The target was an archaeal IrrE N-terminal-like domain-containing protein.

Target sequence: MTISEIKKGVKRTLLAGTIAYSTLFATDILSNYALEEIKSQRELEEIVHEEATTLGMDPEIIKCELLNELAGESIYGGDLKNQYIYIGGLLANRKIVRHELYHIYDKHCDHDTKTKAELNYWFIEEPKAIIYSLTGLKL

Starting minibinder: EEKYFKVGGKEFPFSFHPRSLEERIKPLLFSLVLVEILLSDDDSPEKEKKIKLFKKLFKFIFN

Backbone model:
Amino acid sequence: MTISEIKKGVKRTLLAGTIAYSTLFATDILSNYALEEIKSQRELEEIVHEEATTLGMDPEIIKCELLNELAGESIYGGDLKNQYIYIGGLLANRKIVRHELYHIYDKHCDHDTKTKAELNYWFIEEPKAIIYSLTGLKL
Amino acid sequence: EEKYFKVGGKEFPFSFHPRSLEERIKPLLFSLVLVEILLSDDDSPEKEKKIKLFKKLFKFIFN
Repeated sequence: MTISEIKKGVKRTLLAGTIAYSTLFATDILSNYALEEIKSQRELEEIVHEEATTLGMDPEIIKCELLNELAGESIYGGDLKNQYIYIGGLLANRKIVRHELYHIYDKHCDHDTKTKAELNYWFIEEPKAIIYSLTGLKL
Repeated sequence: EEKYFKVGGKEFPFSFHPRSLEERIKPLLFSLVLVEILLSDDDSPEKEKKIKLFKKLFKFIFN
């Protein structure tokens, strides 16, 4: 196998991977426009309870708030006792609730990693959460 | 002392992970530039300029 053949194979693999990666994120973004908006705090609490239960998590440790001032944001975070989800705007839908809960479920809210893991976030954690939110698959 | 960021007039600790709709576009922009580089002629002088642009864009998008 020549160096030229190896370079061609690597280029082809990178191209395929880049296309798959972008397709996943485009699907995630575009699907928000087709989903029913969560209109109230009570509705949000019900959906979070249902989806946390589906993941086998204790719904009582999940605190959530629908933020009227968010144009299109989602936020997750946590401490040792409680986990938090804030959503609003275009991102206030069941898929995004599933997405943020998966970050909590798979332990992506590590307090010690706030500055070191942007690559881990974008290439591992976020794709896993998107896949779960769309399919129910736990990778 | 933990630092905070603001979203919609509300403060959040830096341990929280915000994700705006605009930030979800960043992987698509990154992917577009990368595809253009991968499709470029390996011997083209313009490829080196595109790689430099990609490195700057990568830092800007994923910092």

Every structure and binding outcome described here came from computation rather than experiment.

The first variant, Phe16Ile with Phe30Val, was predicted to bind about as well as the starting design, which remained the parent. In the binder's loop, Phe16 had covered target strand residues Ile75 to Gly77, Tyr84 and Tyr86, whereas isoleucine only grazed Gly77. Val30, in the first helix, lost target Phe123. The contacts did not explain why these losses were tolerated.

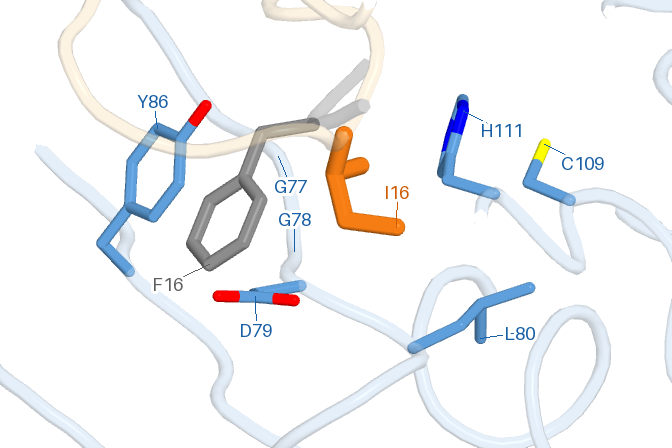
Phe16Ile near target Gly77 and Tyr86, with the old side chain gray, the new one orange and target residues blue. The close-ups each come from a single predicted structure, whose polar contacts are dashed; the description keeps to bonds found in a majority of the models.

Phe16Leu with Pro27Ile registered a predicted affinity gain and became the parent. Leu16 lay against target Gly77 to Asp79 and Tyr86, while Ile27 kept proline's aromatic partners, target Tyr21, Phe25 and Trp122. Removing a proline may have steadied the first helix, though neither mutation was tested alone.

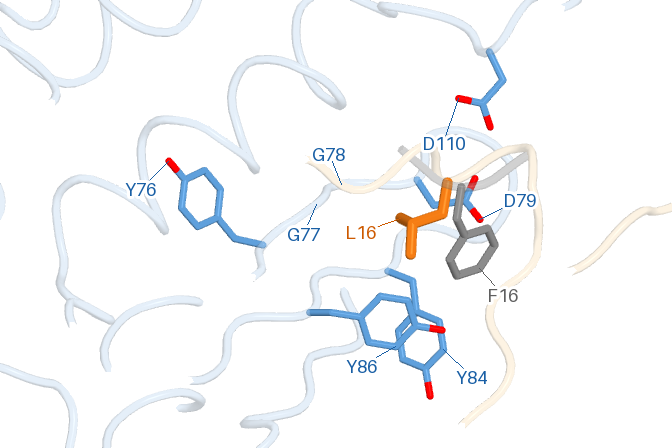
Phe16Leu beside target Gly77, Gly78, Asp79 and Tyr86.

With Glu1Gln, Lys10Arg, Leu16Phe and Leu34Phe, modelled binding went up, and all four were carried forward. The restored Phe16 regained target Ile75 and Tyr84, a plausible benefit of laying a broad ring across strands. Arg10 kept the salt bridge to target Glu65, Phe34 still met target Thr18, and Gln1 made no lasting contact.

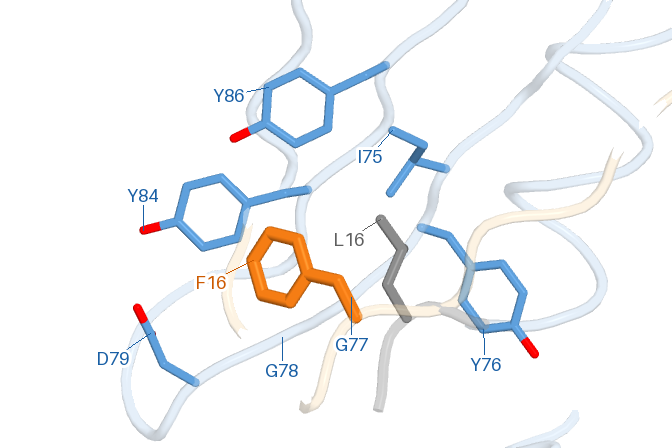
Leu16Phe beside target Ile75, Tyr84 and Tyr86.

Phe5Met with Leu32His brought essentially no predicted change from the parent and was not kept. In the binder's first strand, Met5 let go of target Ile75, and His32 lost a glancing contact with target Ser22. A new hydrogen bond from binder His17 to target Glu118 may have compensated.

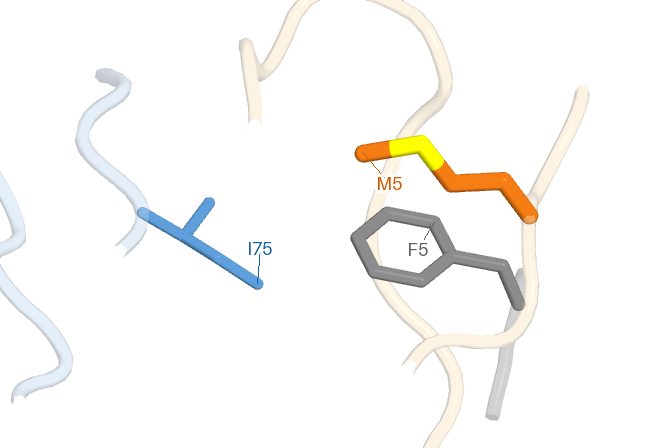
Phe5Met near target Ile75.

The variant carrying Glu23Arg and Phe34Tyr was a weaker predicted binder than the parent. Arg23 stayed against target Trp122 and formed a salt bridge with target Glu118, but binder Arg19 lost its own bridge to that glutamate, suggesting that the arginines competed. Tyr34 met target Thr18 as phenylalanine had.

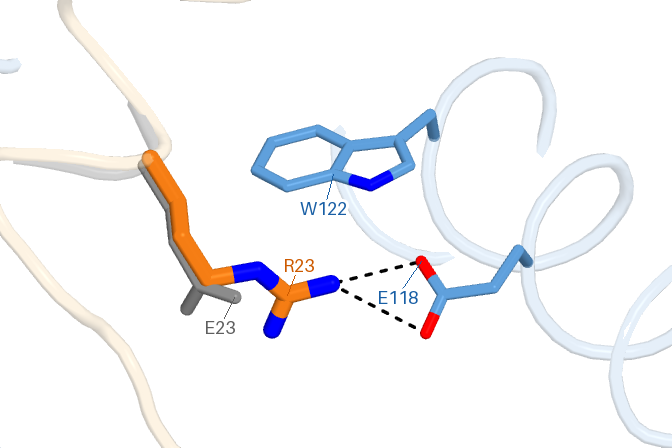
Glu23Arg with target Glu118 and Trp122.

For Leu39Ile with Phe58Leu, the prediction pointed to an affinity loss. Ile39 still touched target Leu15, and Leu58, in the second helix, gave up only a faint contact with target Leu119. Such small differences offered little explanation, although β-branched isoleucine generally suits helices less well than leucine.

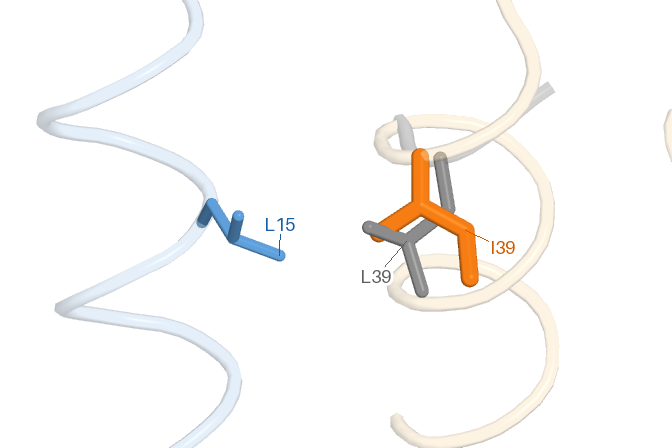
Leu39Ile beside target Leu15.

Predicted binding fell sharply with Leu21Val and Glu23Tyr. Early in the parent's first helix, Leu21 had rested on target Ile29 and made a backbone hydrogen bond to target Gly72, while Glu23 lay against target Trp122. The variant could not be placed reliably, so its contacts were unknown.

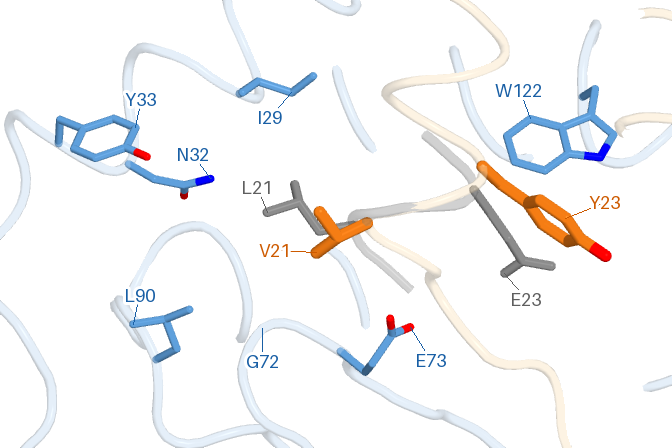
Leu21Val and Glu23Tyr with target Ile29, Gly72 and Trp122.

Phe16Tyr, Ser20Ala, Leu21Phe and Ser31Gln together were a large computed regression from the parent. The binder shifted, leaving Tyr16 with only target Gly77 and Gly78. Ala20 lost target Glu73, Phe21 merely brushed target Ile29, and Gln31 lacked serine's hydrogen bond to target Ser22. The added bulk may have unseated the loop and adjoining helix.

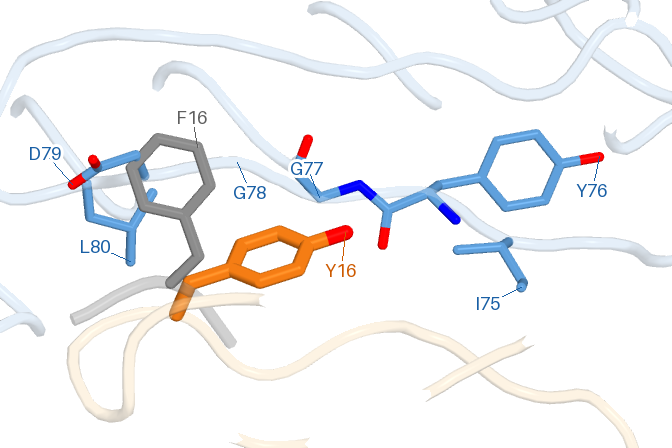
Phe16Tyr near target Ile75, Gly77 and Gly78, with the old binder laid onto the new pose.

The Phe12Gln and Ser20Gln variant was expected to bind more weakly than the parent. Phe12, in the second strand, had covered target Ile75 and Tyr86, and glutamine held neither. The binder moved, and its Val7 left target Leu70 and Ile75. Gln20 added a hydrogen bond to target Glu73, apparently too little to repay the lost hydrophobic packing.

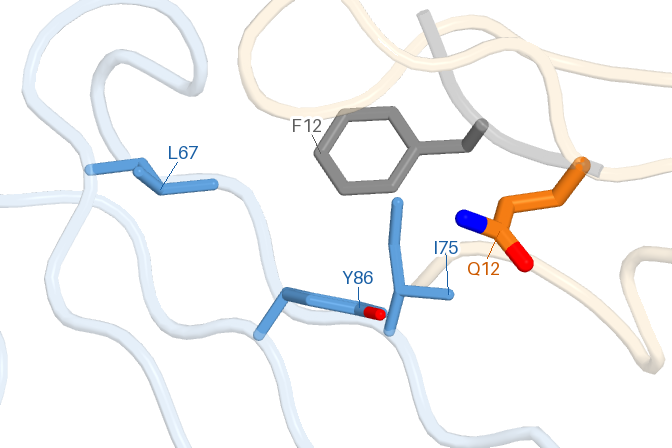
Phe12Gln near target Leu67, Ile75 and Tyr86.

Phe5Tyr with Arg19Gln was flagged as a predicted loss of affinity. Tyr5 came away from target Ile75. In the loop, Gln19 moved its backbone hydrogen bond from target Ser74 to Tyr76 and gave up the salt bridge to target Glu118, so the missing charge may have contributed.

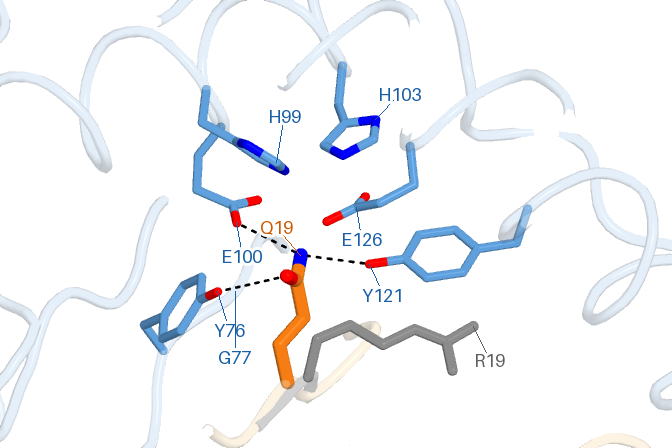
Arg19Gln among target Tyr76, Tyr121 and Glu126.

With Phe16Leu, Leu21Phe, Val35Phe and Phe62Ser, modelled binding dropped steeply. Leu16 and Phe21 retained most of the earlier contacts, and Phe35 exchanged target Thr18 for Leu15 and Ile19. Phe62, ending the second helix, had nestled among target Glu118, Leu119, Trp122 and Phe123, whereas serine scarcely reached Glu118. Vacating that largely hydrophobic patch was a likely cause, though it was not isolated.

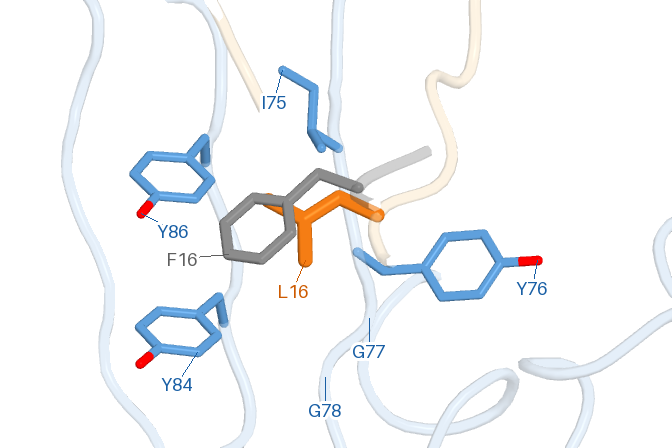
Phe16Leu beside target Ile75, Gly77, Tyr84 and Tyr86.

Arg24Lys with Leu28Arg marked a large predicted step back from the parent. Arg24 had paired with target Glu126, and Leu28 had sat against target Ser22, Ala26 and Ile29. No dependable binding arrangement emerged for the variant, but a charge at position 28 would plausibly suit that mostly nonpolar surface poorly.

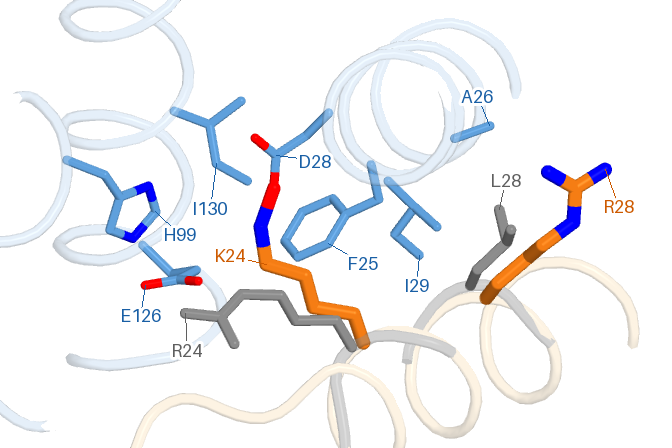
Arg24Lys and Leu28Arg with target Ala26, Ile29 and Glu126.

Combining Ile27Ala, Val35Phe, Lys52Pro and Asn63Ser gave a weaker binder in the model. The shorter Ala27 kept target Phe25 and Trp122 but lost Tyr21, while Phe35 added target Leu15 and Ile19, and Ser63 skimmed target Lys114. Position 52 stayed off the interface, although proline could have disturbed the second helix.

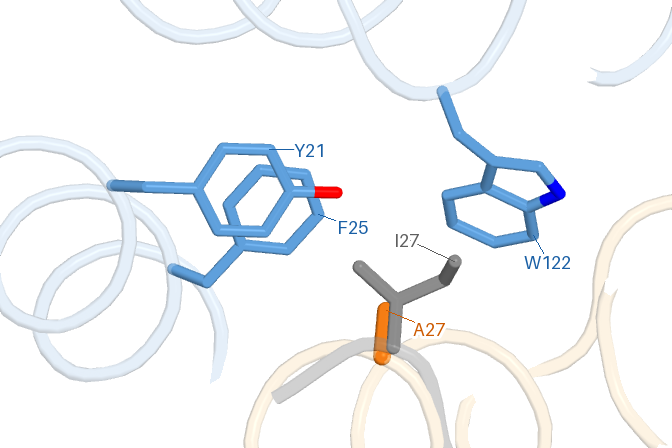
Ile27Ala beside target Tyr21, Phe25 and Trp122.

For Arg24Tyr with Phe62Trp, the computation signalled lower affinity. Tyr24 spread onto target Phe25, Asp28 and Ile130, but the salt bridge to target Glu126 became a hydrogen bond. Trp62 lost target Leu119, Phe123 and the backbone hydrogen bond to Thr115. The binder shifted, perhaps to accommodate the new rings.

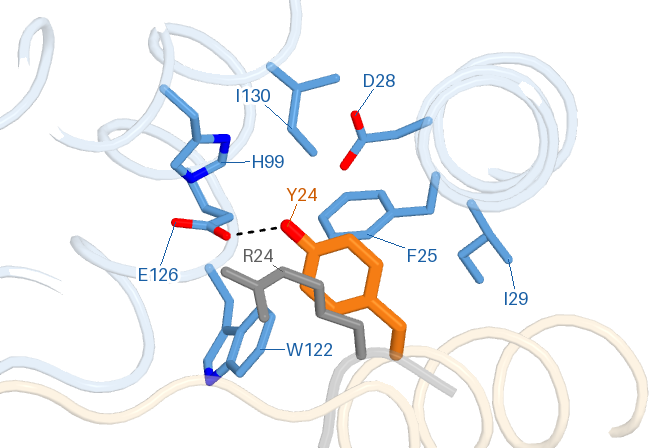
Arg24Tyr among target Phe25, Asp28, Glu126 and Ile130.

Predicted binding rose with Arg24Glu and Asn63Leu, and this variant became the parent. Glu24 surrendered the bridge to target Glu126 and lay against target Phe25 and Ile29, close to the like-charged Asp28. Leu63 reached target Thr115, where asparagine had held nothing. The binder also repositioned, its Ser15 gaining a backbone hydrogen bond to target Gly78 and its Phe5 meeting target Tyr86. These gains may have outweighed the repulsion.

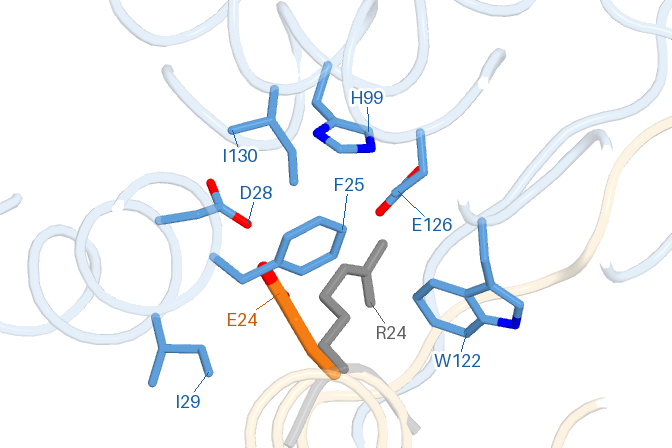
Arg24Glu among target Phe25, Asp28, Ile29 and Glu126.

Asp43Asn with Phe60Glu was a computed improvement on the parent and was carried forward. Neither loop position 43 nor position 60 in the second helix engaged the target steadily, before or after. The contacts therefore left the gain unexplained.

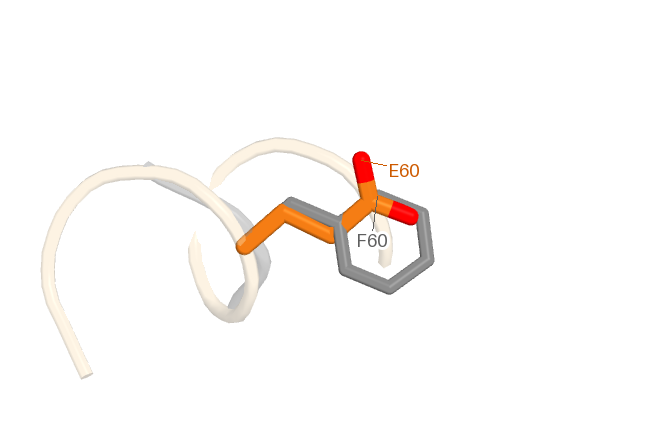
Phe60Glu, with no target residue close enough to draw.

The Glu24Asp and Leu28Met variant was a far weaker predicted binder than its parent. The shorter Asp24 kept target Ile29 but lost Phe25, and Met28 kept target Ser22 but lost Ala26 and Ile29. Binder Leu21 and Ser31 also shed contacts, suggesting that the first helix had loosened.

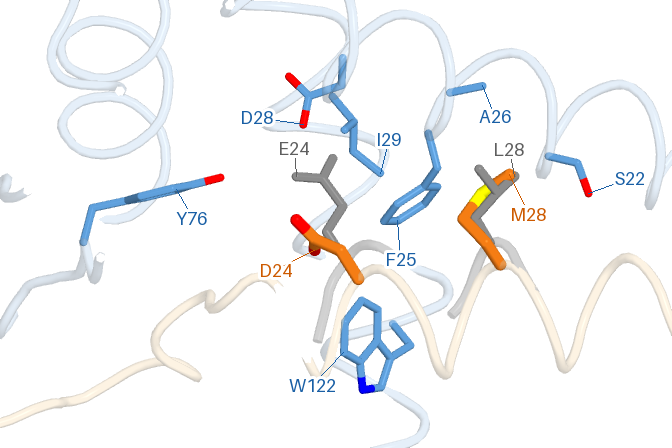
Glu24Asp and Leu28Met with target Ser22, Phe25, Ala26 and Ile29.

Arg10Ala, Ser20Asn, Leu32Arg and Phe62Met registered a large predicted affinity loss. In the parent, Arg10 had bridged to target Glu65 and Glu69, Leu32 had touched target Ser22, and Phe62 had filled the patch around target Trp122, while Ser20 made only light contact. The variant's placement was too uncertain to show which change mattered.

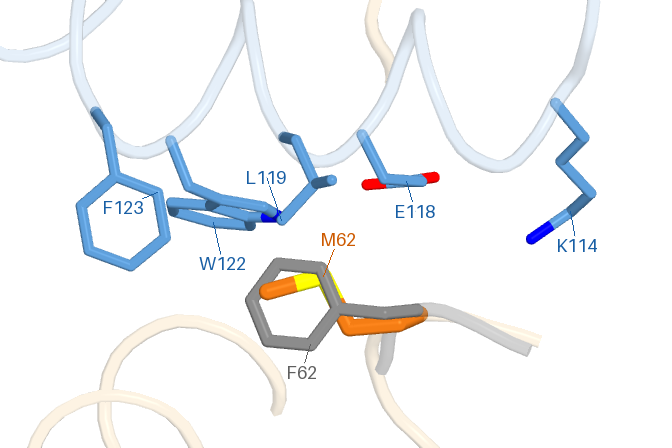
Phe62Met with target Glu118, Leu119, Trp122 and Phe123.

The best design overall was the one that added Asp43Asn and Phe60Glu, and it was predicted to bind far better than the start. It also carried Glu1Gln, Lys10Arg, Arg24Glu, Pro27Ile, Leu34Phe and Asn63Leu, with position 16 returned to phenylalanine.

Final sequence: QEKYFKVGGREFPFSFHPRSLEEEIKILLFSLVFVEILLSDDNSPEKEKKIKLFKKLFKEIFL

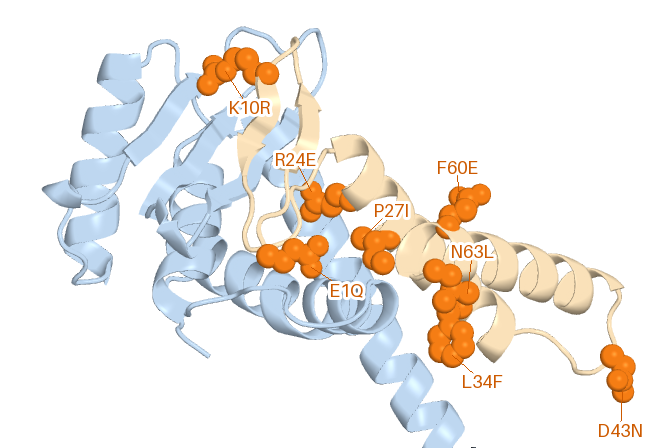
The final complex, with the target pale blue, the binder pale orange and side chains that differ from the start as orange spheres.

Because mutations always came in groups, preferences at single positions remained inferences. The predictions favored a largely nonpolar helix face, with binder Leu21, Ile27 and Leu28 covering target Tyr21, Phe25, Ala26, Ile29 and Trp122, and a small Ser31 hydrogen bonding to target Ser22. Binder position 24 did best as glutamate, perhaps for its reach more than its charge. Phenylalanine was favored at binder positions 12 and 16, against the target's strands, and at 62, against target Leu119, Trp122 and Phe123. Arginines at binder positions 10 and 19 supplied salt bridges, in the final model to target Glu65 and Glu69 and to target Asp28 and Glu126, respectively. The predictions disfavored variants that made binder positions 12 or 62 polar, replaced Leu21 or Leu28, removed either arginine, or put proline into the second helix.